# Side-chain changes in a minibinder against an Actinomadura NUDIX protein

An exposed strand poses a double chemical problem: its backbone needs hydrogen-bond partners, while the side chains around it need complementary surfaces. Such a site, on a NUDIX domain-containing protein from Actinomadura, was the target of a 74-residue minibinder. All structures and binding effects described here were model predictions, and experiments might show otherwise.

Target sequence: MSSDRTKWTIHGERAVDENRHIRLSVASVELPTGVRFDQYVLRLPRCVMTAVLDEAGENILLIYRHRFIIDRWDWEVPGGYVDPGEDPAAAAVREAEEETGWRPRSVEFLYSFQPMIGSADARQDLYLAYGADLVGEPHADAPPVPPNVISLADRRKKRDEHAG

Starting binder: MIEDLSKEERIKILKNMLENLKEAKKNPWGKIGGKPVYAVPVDSIEEVLFMAEMNPGGIPDEEELKELIEELES

In silico complex, binder last:
Amino acid sequence: MSSDRTKWTIHGERAVDENRHIRLSVASVELPTGVRFDQYVLRLPRCVMTAVLDEAGENILLIYRHRFIIDRWDWEVPGGYVDPGEDPAAAAVREAEEETGWRPRSVEFLYSFQPMIGSADARQDLYLAYGADLVGEPHADAPPVPPNVISLADRRKKRDEHAG
Amino acid sequence: MIEDLSKEERIKILKNMLENLKEAKKNPWGKIGGKPVYAVPVDSIEEVLFMAEMNPGGIPDEEELKELIEELES
């Protein structure tokens, strides 16, 4: 009974603009008191982030980059948007690989967070991983690989140096 | 679990993070191939979870970490 009286109602929502990631819309909203208003709403894809640790749990992989919107250098875990139809855990592995060149061997969901619930549906999920393998080169915005993990390329290079 | 950390425990974690981030920048292992990716030491899972709690807004660098520590100590 009382939950219905405290719930806000969305009578409609129309798109204002969108691209592959962001949908900006206007929602027609009614408060439990009957007051109505329009509100801009952002809807973003689910975002995943992975705390990638080495096998021993002694080092974490962090990206140090400039975020232009707030003009600040920050330390960040690798992450990105979940693709349509993609499992969020699979996205956590893929995004870590794409941004760092390191592929976590497995990931564990830790928790979910909504950073801007008054303005945006912008769910963010955090995963934890112990151990990763070097499987490629970082992408354009992706950082280089950490030195603590041995790659197949590094093994081949070391063998060639000893053979020569 | 992070919500269970005392103010003093939070301050200790932040100070440890500050030191480890400073060392990561100096360490040859801390900057990989000239790119801004680092293997940063962590001393506990609680520190990792604390970093994760901060991460949606970005884990701030030295100056902002010092300010946060000062705010918590006051």
């Amino acid at each position: 009974m009382s939950s219905d009286r405290t719930k806000w109602t969305i009578h409609g929502e129309r798109a204002v603009d969108e691209n592959r990631h962001i949908r900006l819309s206007v929602a027609s909203v009614e408060l439990p008191t009957g007051v109505r208003f329009d509100q801009y709403v952002l809807r973003l894809p689910r975002c995943v982030m992975t705390a990638v640790l080495d096998e021993a749990g002694e080092n974490i992989l962090l990206i140090y980059r400039h975020r232009f919107i707030i003009d600040r250098w920050d330390w960040e875990v690798p992450g990105g948007y979940v693709d349509p139809g993609e499992d969020p855990a699979a996205a956590a592995v893929r995004e870590a690989e794409e941004e760092t060149g390191w592929r976590p061997r497995s990931v564990e969901f830790l928790y979910s967070f909504q950073p801007m619930i008054g303005s945006a549906d912008a769910r963010q999920d955090l995963y934890l991983a112990y151990g990763a393998d070097l499987v490629g080169e970082p992408h354009a915005d992706a950082p280089p690989v950490p030195p603590n993990v041995i790659s197949l390329a590094d093994r081949r290079k070391k063998r060639d140096e000893h053979a020569g | 679990m992070i919500e269970d950390l005392s103010k003093e425990e939070r301050i200790k974690i932040l100070k440890n993070m500050l030191e480890n981030l400073k060392e990561a920048k100096k360490n040859p292992w801390g900057k990989i191939g000239g790119k801004p990716v680092y293997a940063v030491p962590v001393d506990s899972i609680e520190e990792v979870l604390f970093m994760a709690e901060m991460n949606p807004g970005g884990i701030p660098d030295e100056e902002e970490l010092k300010e946060l520590i000062e705010e918590l100590e006051s």

The binder's second strand paired with the target backbone at I60, L62 and Y64. Its second helix lay against target L53, F113 and L126, while its first helix and a later loop met target W75. Each candidate was made from the best design so far, the incumbent, and compared with it.

## A to N at position 39

Changing A to N at position 39 left the ranking about level, and the starting design stayed. This strand alanine had only grazed target N59 and I60. Asparagine rested against N59 and the pose shifted, without evident benefit.

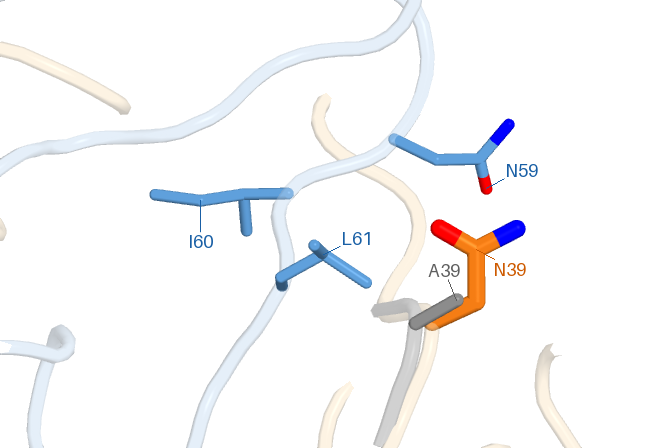
A to N at position 39 near target N59, I60 and L61, with the old binder laid onto the new pose, the old side chain gray, the new one orange and target residues blue. Dashes in these pictures mark polar contacts in a single prediction; only those that persist from model to model count as bonds in the text.

## P to E at position 36 and V to I at position 37

With P to E at position 36 and V to I at position 37, the candidate ranked better and became the incumbent. Glutamate kept the strand's backbone hydrogen bond to target Y64 and added packing against it. Isoleucine extended valine's contact with target L61 to I63 and T100. The pose shifted, bringing binder I45 against target L128. Fuller packing along the strand plausibly helped, though neither change was tested alone.

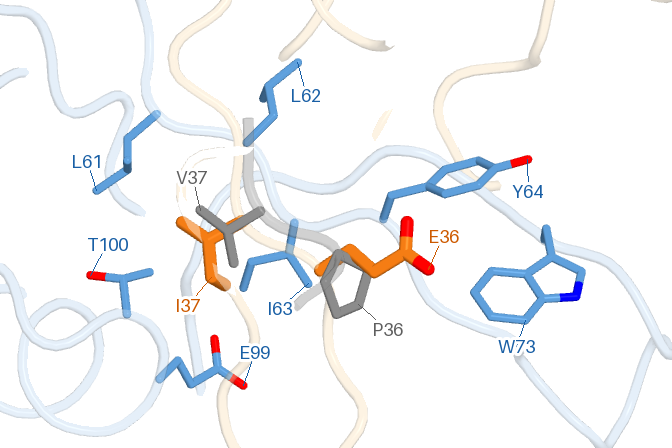
P to E at position 36 and V to I at position 37, with target L61, I63, Y64 and T100.

## M to R at position 51

M to R at position 51 was expected to hurt binding greatly and was discarded. Methionine, in the second helix, had lain against target I60, whereas arginine scarcely reached I60 or L62. The pose moved, and binder N55 lost its hydrogen bond to the target V77 backbone. A charge was probably ill suited to these aliphatic neighbours.

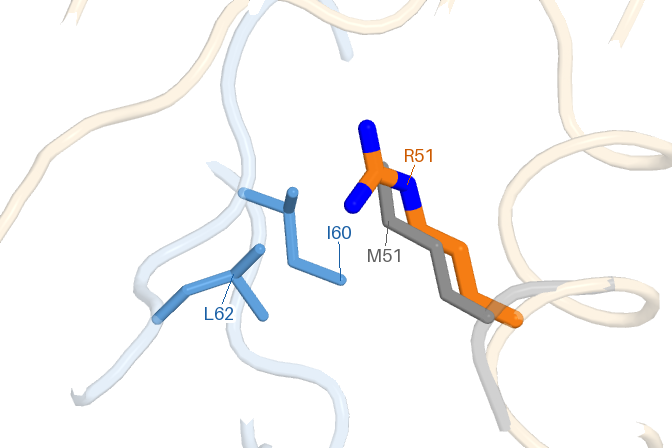
M to R at position 51 near target I60 and L62, with the old binder laid onto the new pose.

## Y to R at position 38

The candidate with Y to R at position 38 ranked far worse and was rejected. Arginine preserved the backbone bond to target L62 and contact with W75, but lost tyrosine's packing on Y64. The pose shifted, trading several contacts elsewhere. A flexible, charged chain apparently could not replace a ring against both target aromatics.

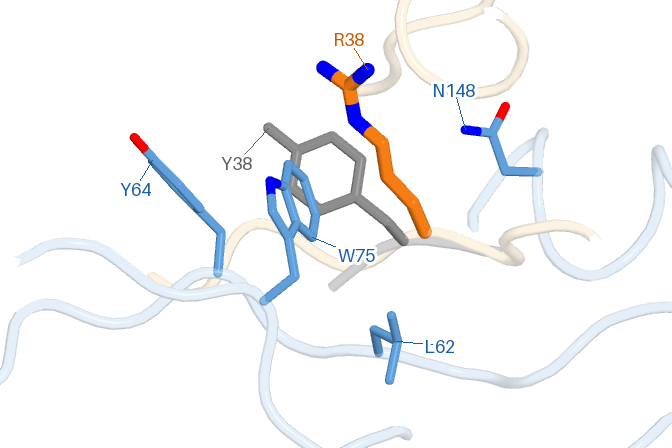
Y to R at position 38, with target L62, Y64 and W75.

## L to I at position 49

L to I at position 49 gave what was expected to be a stronger binder, and it became the incumbent. Leucine had only skimmed target L110, Y111 and L126; isoleucine settled against L110 and Y111. One helical turn away, binder E53 gained packing and a hydrogen bond with Y111, although binder V48 left target L53. Since the two residues are isomers, the advantage probably came from shape.

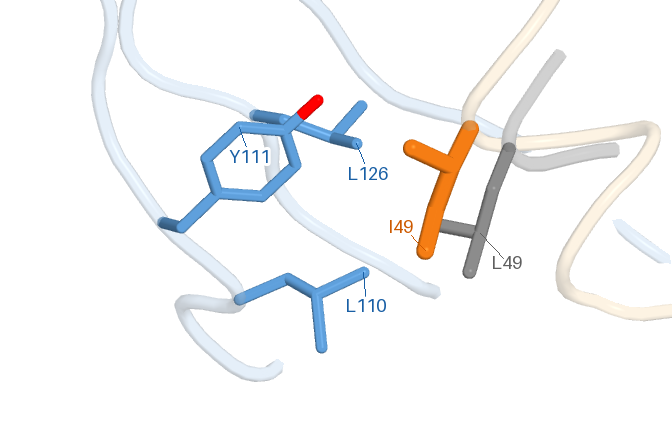
L to I at position 49, with target L110, Y111 and L126.

## W to A at position 29 and N to S at position 55

Together, W to A at position 29 and N to S at position 55 were expected to help, and both were carried forward. In the first strand, alanine largely gave up tryptophan's packing on target L61 and W102. In the second helix, serine kept asparagine's packing and backbone-directed hydrogen bond at target V77 but lost contact with target M49. These losses did not explain the improvement, and neither change could be credited separately.

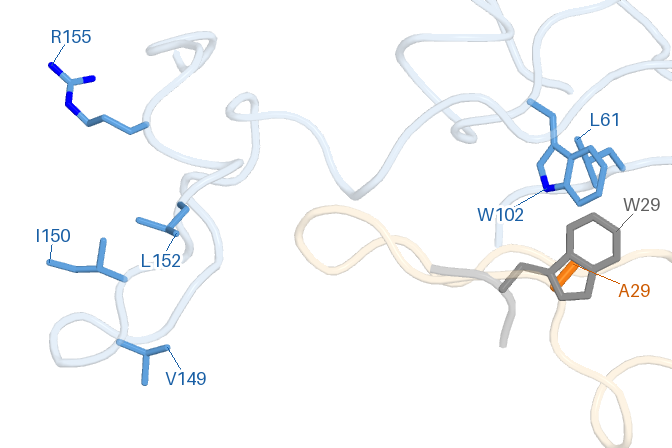
W to A at position 29, with target L61 and W102.

## I to M at position 45 and P to A at position 56

I to M at position 45 with P to A at position 56 ranked about the same, so the incumbent stood. Methionine met target L128 as isoleucine had. Alanine retained target M49 and F113 but lost proline's reach to P115 and Q124. New contacts from binder G58 and P60 to target R72 may have compensated.

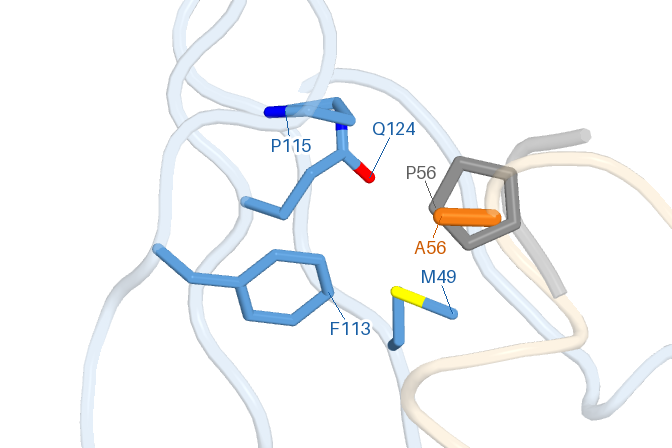
P to A at position 56, with target M49, F113, P115 and Q124.

## P to I at position 41 and I to T at position 59

A much weaker binder was expected from P to I at position 41 with I to T at position 59, and the pair was dropped. Position 41 stayed marginal to target E58 and N59. In the binder loop, threonine still touched target W75 and bonded to its backbone, but isoleucine's backbone-to-backbone bond disappeared, as did binder D61's bond to target Y64. The disturbed loop was the likelier cause, though it was not isolated.

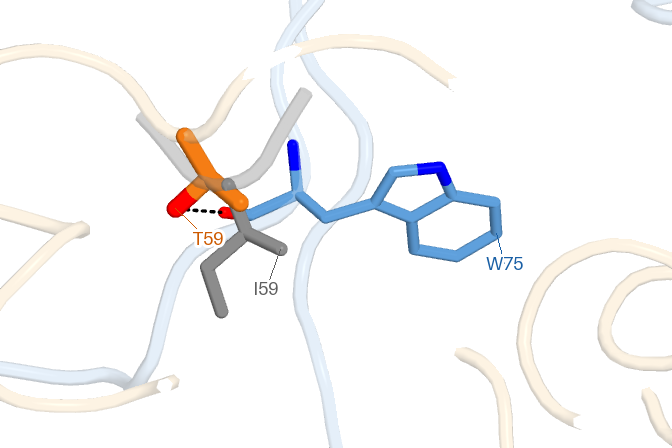
I to T at position 59, with target W75.

## M to L at position 1 and G to D at position 34

Neither help nor harm was expected from M to L at position 1 with G to D at position 34, and they were not kept. Leucine took over methionine's contact with target Y111. Aspartate formed a salt bridge with target R65, where the loop glycine had merely brushed W73. The cost of desolvating the charges may have offset their attraction.

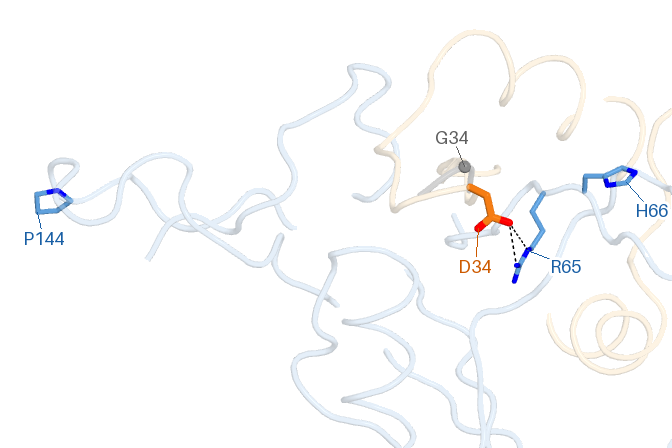
G to D at position 34, with target R65, H66 and P144.

## K to P at position 35 and E to Y at position 53

Combining K to P at position 35 with E to Y at position 53 ranked far worse, leaving the incumbent in place. Lysine, despite lying near the like charge of target R65, had packed against I63, R65 and E99 and bonded to the E99 backbone. Proline kept only R65. Tyrosine retained target F113 but lost glutamate's packing and hydrogen bond with Y111, which binder I49 also left as the pose shifted. Either change could have been responsible.

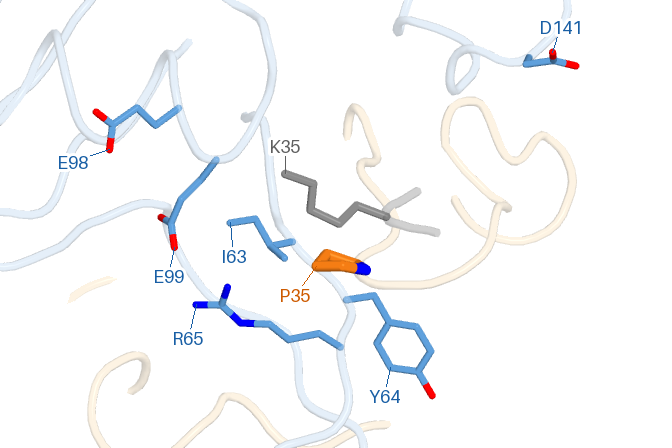
K to P at position 35, with target I63, R65 and E99.

## A to L at position 39

A to L at position 39 made no appreciable difference to the ranking and was set aside. Like asparagine earlier, leucine reached target N59, which alanine only grazed. That contact seemed to matter little, whether polar or nonpolar.

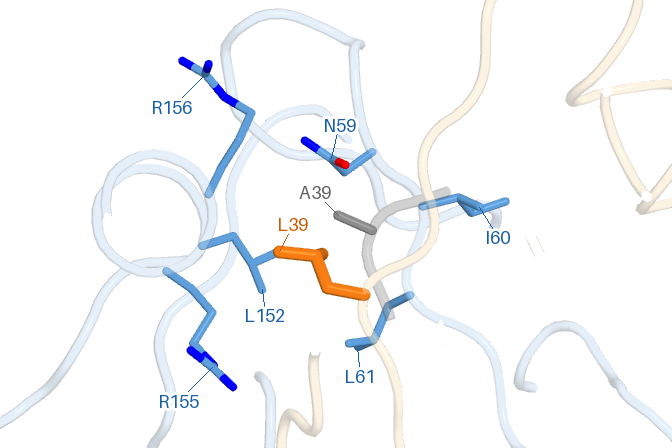
A to L at position 39, with target N59, I60 and L61.

## P to R at position 41

The incumbent also remained after P to R at position 41, which ranked about level. Proline had hardly met target E58 and N59, whereas arginine's backbone bonded to N59. This tolerance suggested that proline itself was dispensable.

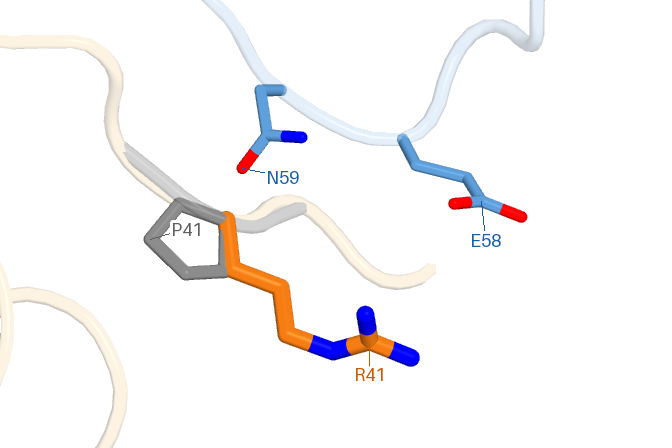
P to R at position 41, with target E58 and N59.

## I to H at position 32 and A to V at position 52

I to H at position 32 with A to V at position 52 was expected to hurt and was not adopted. Isoleucine had rested on target T100; histidine also reached E99 and G101 and bonded to the E98 backbone. Valine kept alanine's contact with target L126, but binder M1, I45 and I49 lost target Y111, L128 and L110, respectively. The bulkier valine may have lifted the helix, although histidine's part remained unresolved.

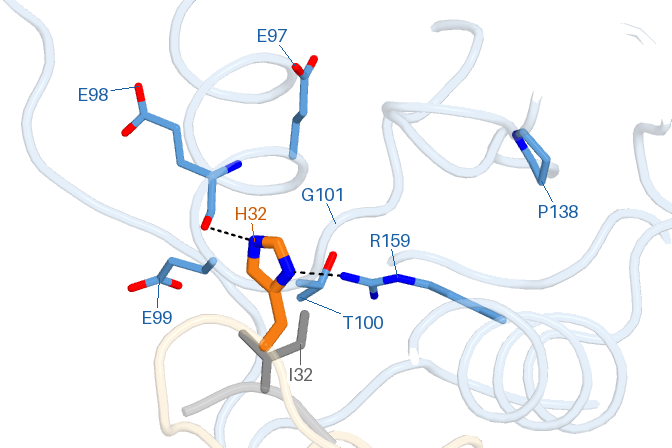
I to H at position 32, with target E98, E99, T100 and G101.

## I to A at position 37 and Y to I at position 38

The pairing of I to A at position 37 and Y to I at position 38 was expected to be a far weaker binder and was rejected. Alanine gave up firm packing on target L61, I63 and T100. Isoleucine kept the L62 backbone bond and W75 contact but, like arginine before it, lost Y64. The pose shifted, and binder D61 lost its bonds to target Y64 and W75. Backbone pairing apparently needed side-chain support, though the two changes could not be separated.

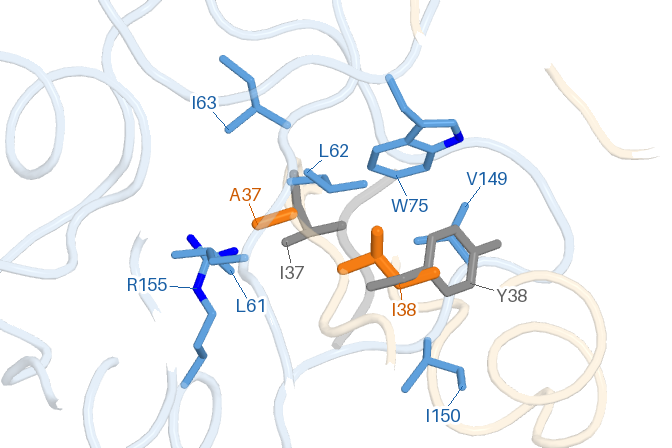
I to A at position 37 and Y to I at position 38 near target L61, L62, I63 and W75, with the old binder laid onto the new pose.

## F to V at position 50

F to V at position 50 was expected to be neutral and was not retained. Neither side chain on this part of the helix held a steady target contact. Elsewhere, binder M51 gained target I60 while binder V42 lost target E58.

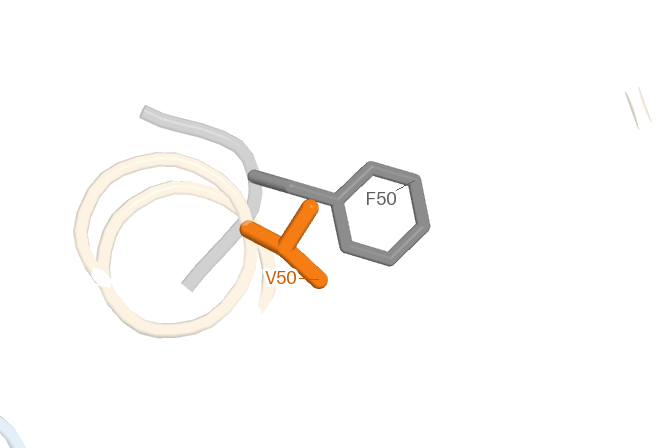
F to V at position 50, with no target residue close enough to be drawn.

## P to S at position 41 and I to Q at position 59

With P to S at position 41 and I to Q at position 59, the candidate ranked worse and was discarded. Serine remained as peripheral as proline. Glutamine still touched target W75, but its backbone bonded to R72 and D74 instead, and binder D61 lost its bonds to target Y64 and W75. As with threonine, a polar residue at position 59 seemed to unsettle the loop, though both came with a change at position 41.

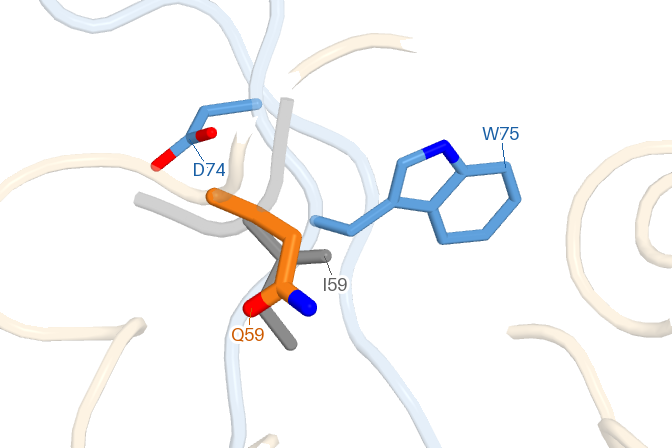
I to Q at position 59, with target D74 and W75.

## The resulting design and what the target favored

The best design carried W to A at position 29, P to E at position 36, V to I at position 37, L to I at position 49 and N to S at position 55. It ranked far better than the start, with a confidently predicted interface.

Final binder: MIEDLSKEERIKILKNMLENLKEAKKNPAGKIGGKEIYAVPVDSIEEVIFMAEMSPGGIPDEEELKELIEELES

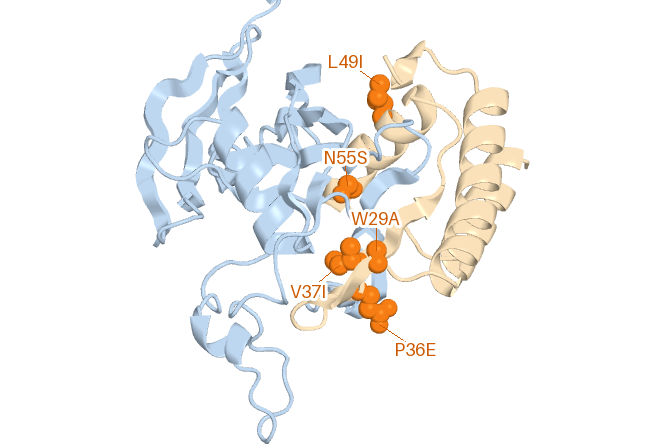
The whole final complex, with the target pale blue, the binder pale orange and side chains that differ from the start as orange spheres.

The predictions favored a binder strand paired with target I60, L62 and Y64, supported by a substantial aliphatic residue at position 37 and tyrosine at 38 against target Y64 and W75. In the helix, they favored isoleucine at 49 against target L110 and Y111, and methionine over arginine at 51. In the loop, they favored isoleucine at 59 on target W75, with binder D61 bonding to Y64 and W75.

Evidence from paired changes supported, less securely, keeping binder I32, K35, E36 and E53, with small residues at 29, 52 and 55. Positions 39, 41 and 50 tolerated substitution, and an added salt bridge brought no evident gain. The predictions argued against arginine at 38 or 51, polar residues at 59, and stripping side-chain packing from the paired strand.